# Side-chain replacements in a minibinder against a Bacillaceae 2Fe-2S protein

The starting design was a 90-residue helical minibinder that sat with its second and third helices against a 2Fe-2S iron-sulfur cluster-binding protein from Bacillaceae.

Target sequence: MDTRRLTVGSLKERPAKPSVNVTAVEKGPTKVMKRKKPVPSIKVLQNNSVYKVIPKANQTLLDTALNQDQMLSFKCKKGTCGKCMVKVLNGMECLREPTIQEDKKLETKLNQGYRLACQAVVKGR

Starting binder: LLMLIRRIIYIAREIGDYKRERFARRLYDYAKNGSRDPIDNAVNIAMWMSEKLIEFVRRNGGHSRRGRRIIRDLRIIIRDLDIVDRELNQ

Predicted structure:
Amino acid sequence: MDTRRLTVGSLKERPAKPSVNVTAVEKGPTKVMKRKKPVPSIKVLQNNSVYKVIPKANQTLLDTALNQDQMLSFKCKKGTCGKCMVKVLNGMECLREPTIQEDKKLETKLNQGYRLACQAVVKGR
Amino acid sequence: LLMLIRRIIYIAREIGDYKRERFARRLYDYAKNGSRDPIDNAVNIAMWMSEKLIEFVRRNGGHSRRGRRIIRDLRIIIRDLDIVDRELNQ
């Protein structure tokens, strides 16, 4: 089995911090937008791993991630078991309002940025 | 589990869903090198992928004799994955 690019991205450790992306920030004082418009993305934390998902309209976050080869954990897909819970680190605005199942299962964790990947739907165009 | 994922790899290649074939190969490595929790998740992802392959076949001639055979094979794989899932959760 050819596993040279086995795991997503390069590597499973070291750069474990959630704000991992490139570090162009430190040099720029506050001037702003010297960056070009970034491609929209949703970053989620699950099981100490950060996943970057490009939003696809009208799909659940889980389906979007799996279609992009991101191996999020899930089980029931009905919002009752909680195995698909993720903490949204960036991109929450790309997701529709929490569902009833999310309110019921997550309760106050919704205020802490948590969503159920199997229930959270990416906003349509 | 690994044999079922390998069957998924071959089916994805046969029907031309090369995106799924690539993902299934990564899933194989994930399950081979994993402890219990990755293995349980790999079963769930394998079932998800088998359903997506059924959808692919239905869009691309699922009414044909070949398409019906492939869908039946995928449903058997899903059944077998469900059995593996139950055994892992005993």

The site ran from a target helix carrying D63, L66 and N67 into a loop spanning D69 to K77. Binder F23, L27, Y30, I45 and W48 covered the nonpolar patch formed by target L66, M71 and F74. Binder N41 and N44 hydrogen-bonded to the loop's backbone, and salt bridges lined the rim.

All structures and binding changes here were computed, not measured. Each variant was compared with the baseline, the best design up to that point.

## The charged rim and the nonpolar patch

E51->K was predicted to be neutral. The binder's glutamate had paired with target K77, whereas the lysine found no steady partner. Elsewhere, binder K19 gained a salt bridge to target D69 and binder F23 lost touch with target L66. The K77 pair looked dispensable, though the new bridge may have compensated.

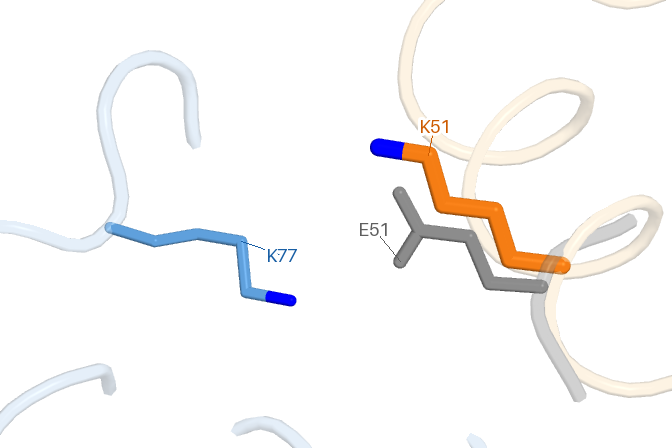
E51->K beside target K77, with the old side chain in gray, the new one in orange and target residues in blue. Only one of the repeated predictions is pictured each time, with dashes for its possible hydrogen bonds; a bond that most other predictions lack is treated as absent in the text.

D29->Y + I45->M + K52->H was expected to reduce affinity. No reliable pose emerged to explain why. Binder I45 had rested on target L66, M71 and F74, while D29 had no steady contact and K52 only grazed target D63. That made the more flexible methionine a suspect, but it was not tested alone.

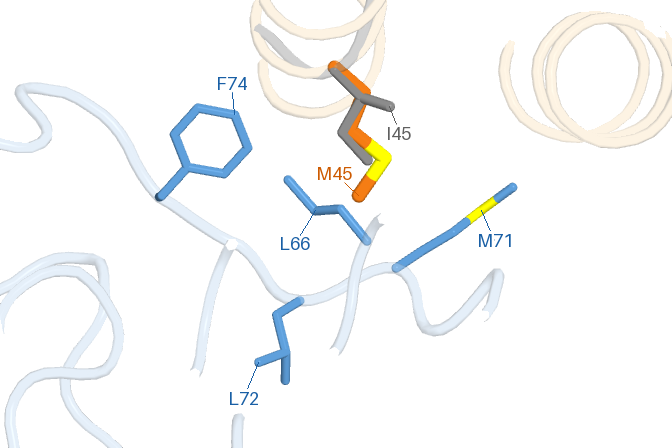
I45->M with target L66, M71, L72 and F74.

F23->V + R26->K + D40->E was predicted to be beneficial and became the baseline. On helix 2, the smaller valine settled against target N67, giving up the phenylalanine's contacts with L66, D69 and M71. Binder K26 lay against target D69 instead of bonding to its backbone. On helix 3, E40 lacked the aspartate's salt bridge to target K75, and binder K19 also lost its backbone bond to target N67. Less bulk may have let the helices seat better, but no single replacement could be credited.

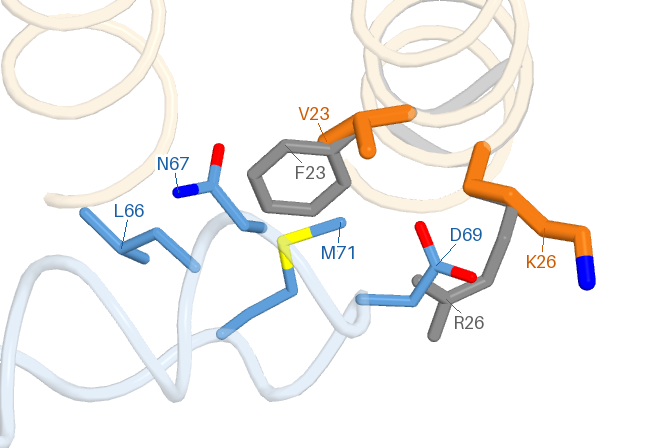
F23->V and R26->K with target L66, N67, D69 and M71, the old binder laid onto the new pose.

## The periphery and the D69 edge

H63->N left predicted affinity essentially unchanged. Neither side chain at this binder loop position made steady contact with the target.

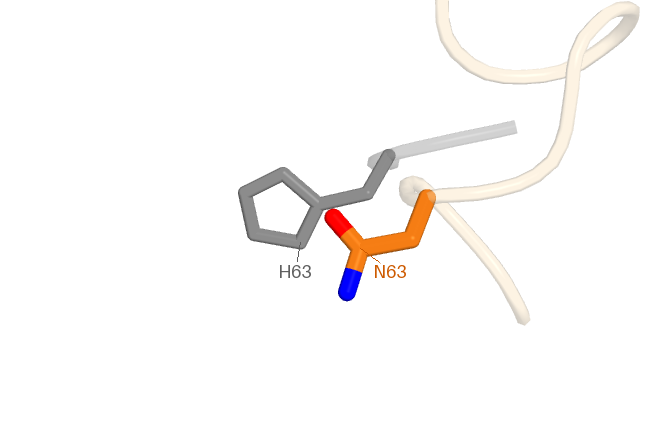
H63->N, with no target residue close enough to draw.

For K26->R + G34->N + E87->D, the predicted effect was negligible. The arginine kept the lysine's contact with target D69 and added a salt bridge, while binder positions 34 and 87 stayed out of the interface. Either positive side chain seemed acceptable beside this aspartate.

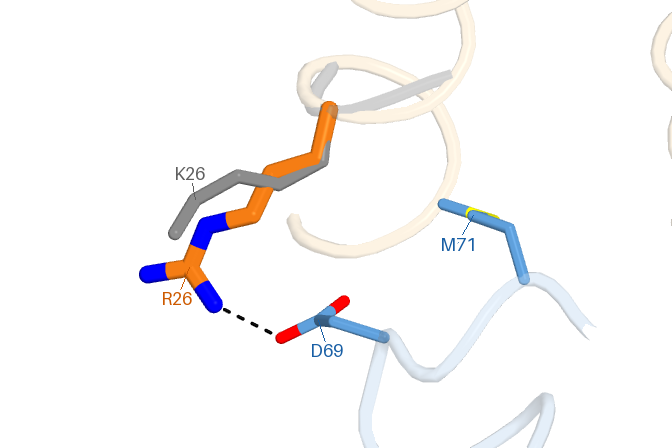
K26->R with target D69 and M71, the old binder laid onto the new pose.

R58->K was predicted to be harmless. It preserved the charge at a helix 3 position with no lasting target contact. A new hydrogen bond from binder R22 to the backbone of target N67 brought no evident advantage.

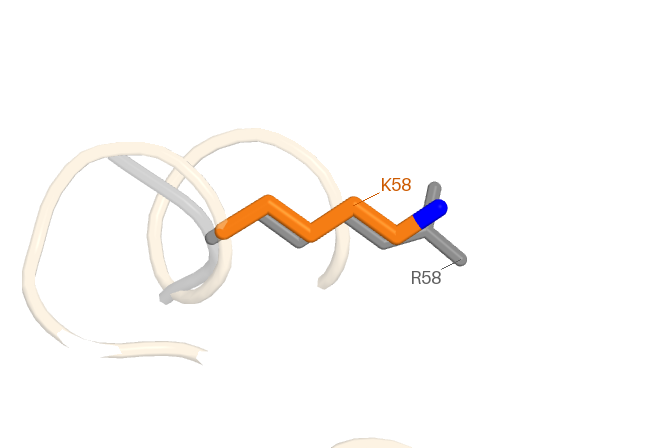
R58->K, with no target residue within drawing range.

## Helix 3 against the target loop

K26->A + N41->H + K52->F was expected to reduce affinity sharply, and it yielded no trustworthy pose. In the baseline, binder N41 had bonded to the backbone of target M71, L72 and F74 and leaned on S73. Binder K26 had touched target D69, and K52 had by now formed a salt bridge with target D63. Histidine may not reproduce an amide's bonding geometry, but the loss of both lysines could also have mattered.

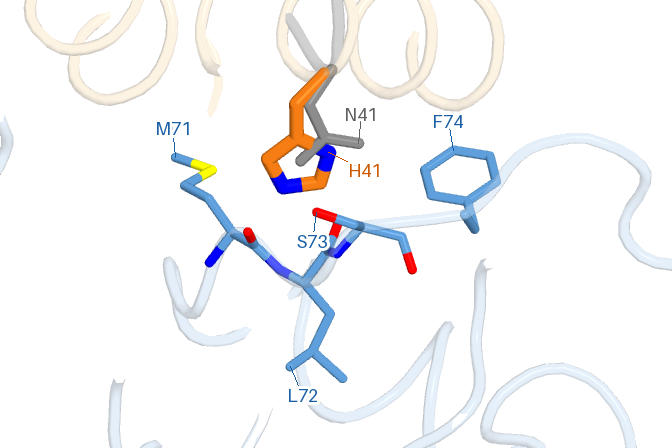
N41->H with target M71, L72, S73 and F74, the variant laid onto the earlier design's pose.

S35->M + N41->L + Q90->Y was predicted to be strongly deleterious. Of these binder positions, only 41 touched the target. Leucine rested on target M71 and F74, but its side chain could not form the asparagine's hydrogen bonds. The pose shifted, and binder Y30 came off target M71. The likeliest reading was that this exposed backbone needed a precisely placed polar partner.

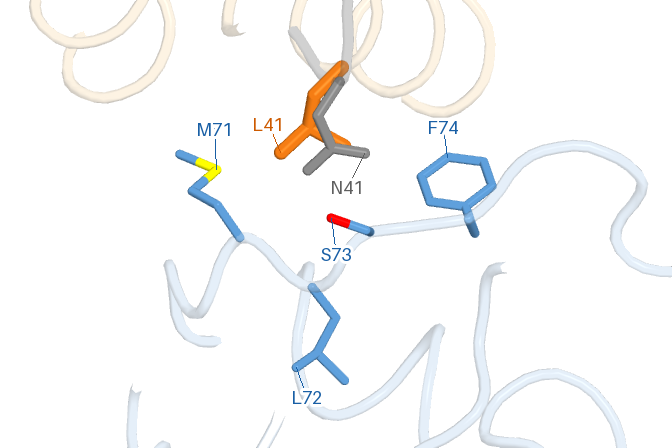
N41->L with target M71, L72, S73 and F74.

The predicted effect of V23->I + N33->L + I45->R was strongly negative. The complex could not be modelled with confidence. Binder V23 had touched target N67 and N33 had no steady partner, but the most drastic change was at 45. Arginine there would bring a charge into the nonpolar patch, a plausible cause that the variant did not isolate.

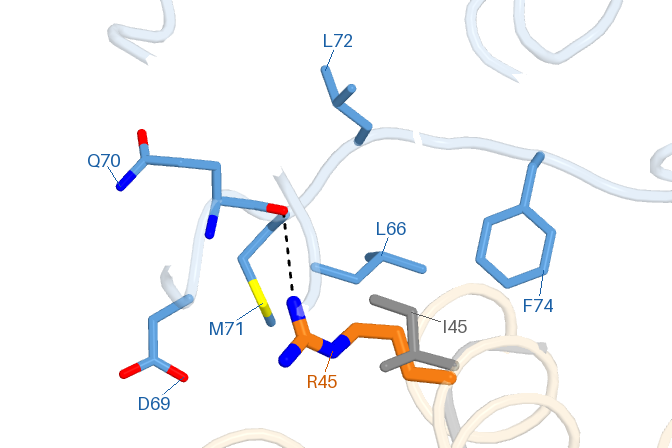
I45->R with target L66, D69, Q70, M71, L72 and F74.

K26->R + Y30->P + I45->Y was predicted to be very harmful, again without a dependable pose. Arginine at 26 had been tolerated earlier, which pointed toward the other replacements. Proline removed the binder ring lying on target M71 and could have distorted helix 2. Tyrosine may have been too large for the space that I45 filled.

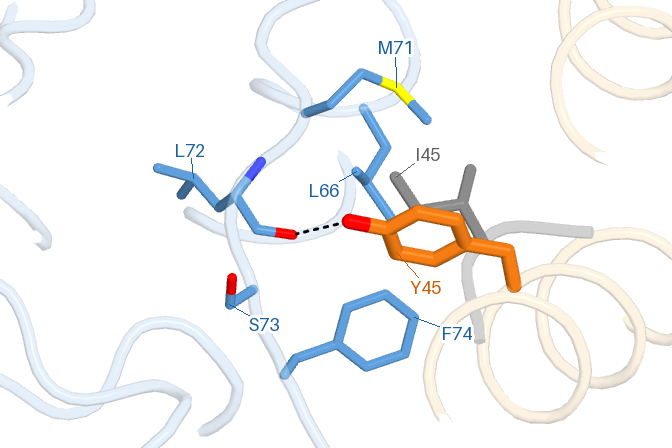
I45->Y with target L66, M71, L72, S73 and F74.

## The loop before helix 3 and the D63 edge

S35->V was predicted to be neutral. Neither serine nor valine in this binder loop engaged the target steadily.

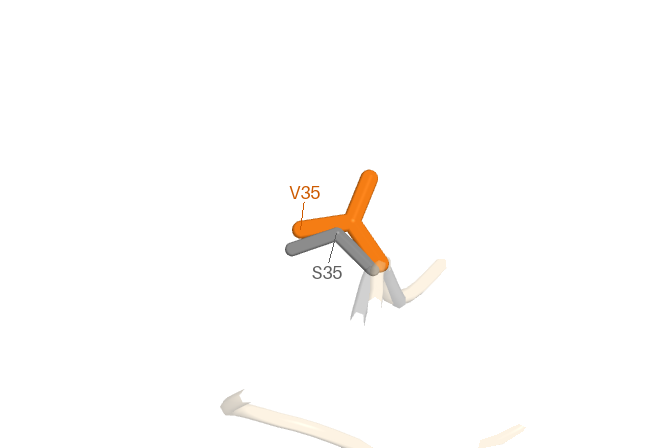
S35->V, the old binder laid onto the new pose, with no target residue near enough to show.

R36->K + W48->Y + E55->D was expected to reduce affinity greatly. Binder positions 36 and 55 kept their charges and remained out of contact. Tyrosine at 48 retained the hydrogen bond to target D63 and the contact with L66, but it lay against D63 and F74 instead of N67. Binder R20 also lost its hydrogen bond to target N67. Tryptophan's broader ring probably suited this stretch of target helix better, although it was not replaced alone.

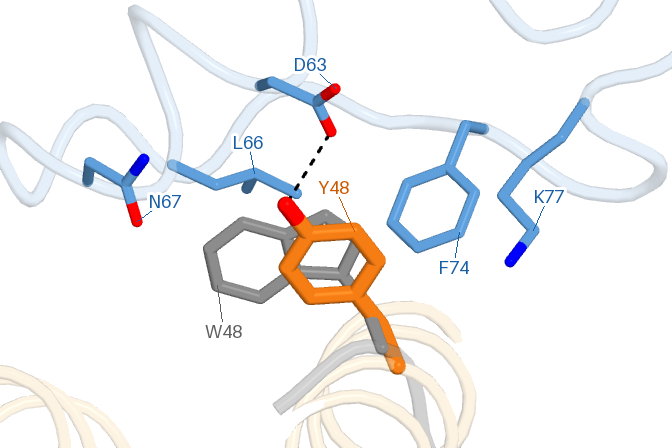
W48->Y with target D63, L66, N67, F74 and K77.

S35->D + V43->I + R75->K had no appreciable predicted effect. These binder positions, in the loop, helix 3 and helix 4 respectively, had no steady target contacts before or after.

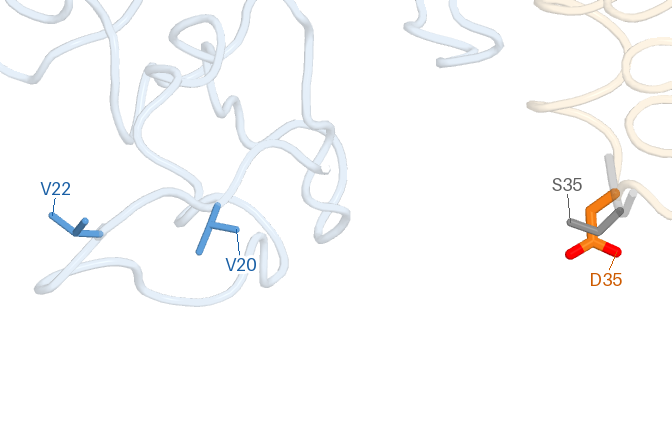
S35->D with target V20 and V22.

## The N-terminus and helix 2

L1->P was expected to enhance affinity substantially and was carried forward as the baseline. Neither residue at the binder's N-terminus made steady contact with the target, although binder E40 gained a salt bridge to target K75. The contacts did not explain how this change produced so large an effect.

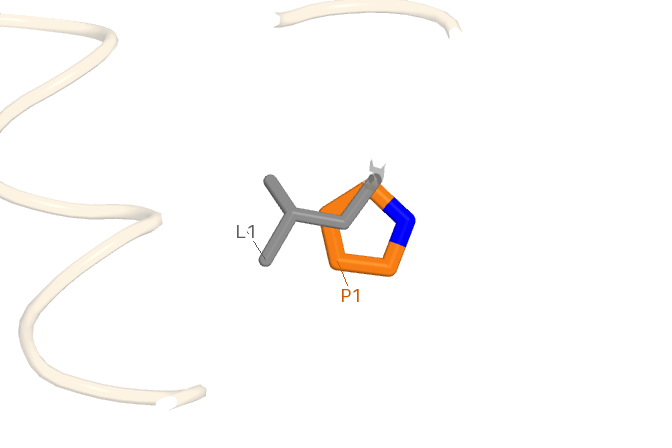
L1->P, with no target residue close enough to draw.

V23->A + Y30->I + K52->Y was predicted to be markedly deleterious. Alanine left target N67 and only brushed D69 and M71, and isoleucine scarcely reached M71. Tyrosine gave up the lysine's salt bridge with target D63 and just skimmed N67. Binder K19 regained its backbone bond to target N67 and K26 reached M71, but these gains apparently could not offset the combined losses.

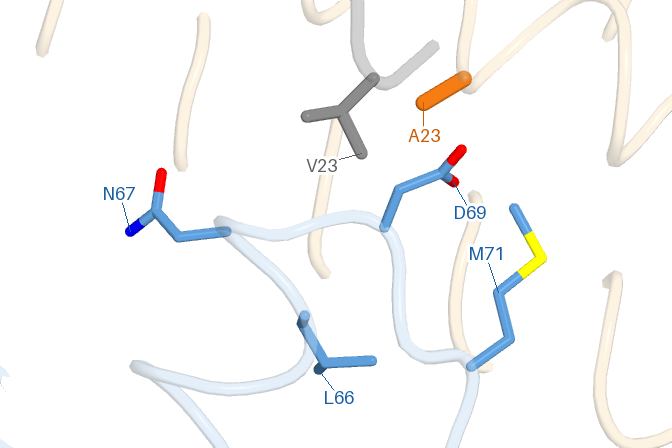
V23->A with target L66, N67, D69 and M71.

M3->Y was predicted to be harmless. This position on the binder's first helix stayed out of the interface with either side chain.

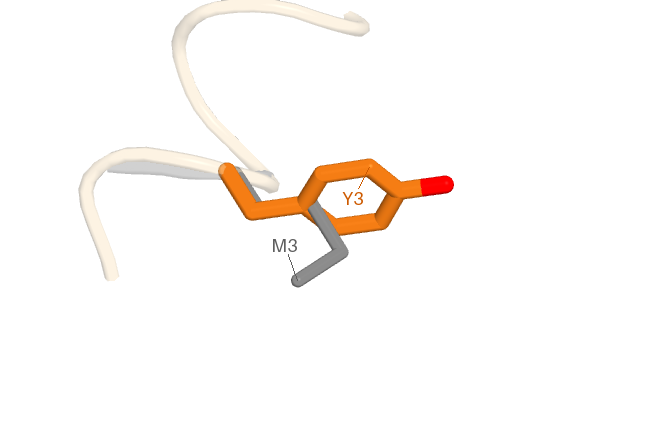
M3->Y, with no target residue within drawing range.

For P1->L + V23->F + R65->K, the predicted effect was strongly negative. Binder positions 1 and 65 had no steady contacts. Phenylalanine returned to target L66, D69 and M71, and binder K19 bonded to the backbone of target N67. However, binder K26 came off target D69 and K52 lost its bridge to target D63. The ring may have hindered seating, but undoing the favorable proline could by itself have explained the drop.

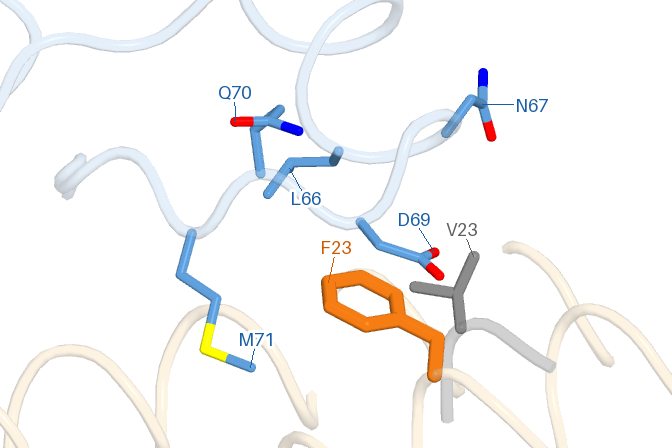
V23->F with target L66, N67, D69, Q70 and M71.

## What this target wants from a binder

The best design carried L1->P + F23->V + R26->K + D40->E. It was predicted to bind far better than the start, with a confidently modelled interface.

Final binder: PLMLIRRIIYIAREIGDYKRERVARKLYDYAKNGSRDPIENAVNIAMWMSEKLIEFVRRNGGHSRRGRRIIRDLRIIIRDLDIVDRELNQ

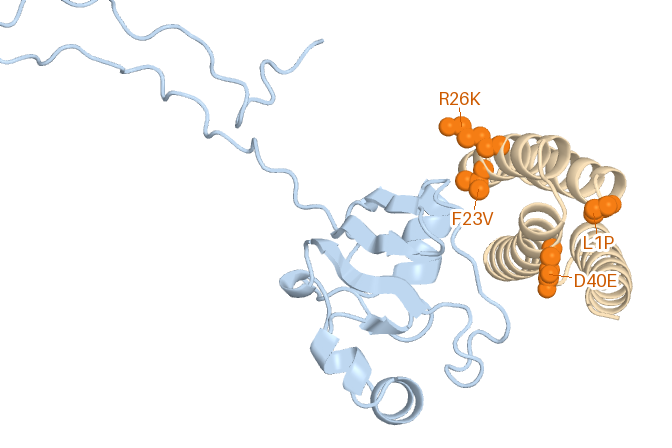
The whole final complex, with the target in pale blue, the binder in pale orange and side chains that differ from the start as orange spheres.

The predictions favored nonpolar cover for target L66, M71 and F74. Binder I45 sat at the center, L27 and Y30 lay on M71, and W48 spanned L66 and N67 while bonding to D63. Target N67 also met a compact valine at binder position 23 and a hydrogen bond from R20. The target loop's backbone paired with small amides, binder N41 and N44.

Around the rim, the favored design matched charges: binder R22 and K26 with target D69, K52 with D63, and E40 and D85 with K75. Arginine also served at 26, and the bridge to target K77 appeared optional. Proline at binder position 1 was favored for unclear reasons, while most other peripheral changes seemed to matter little.

The predictions argued against histidine or leucine at binder position 41, methionine, arginine or tyrosine at 45, tyrosine at 48, and proline or isoleucine at 30. Variants that replaced K52 or moved away from V23 also fared poorly. All of these warnings came from combined replacements, so each remains an inference.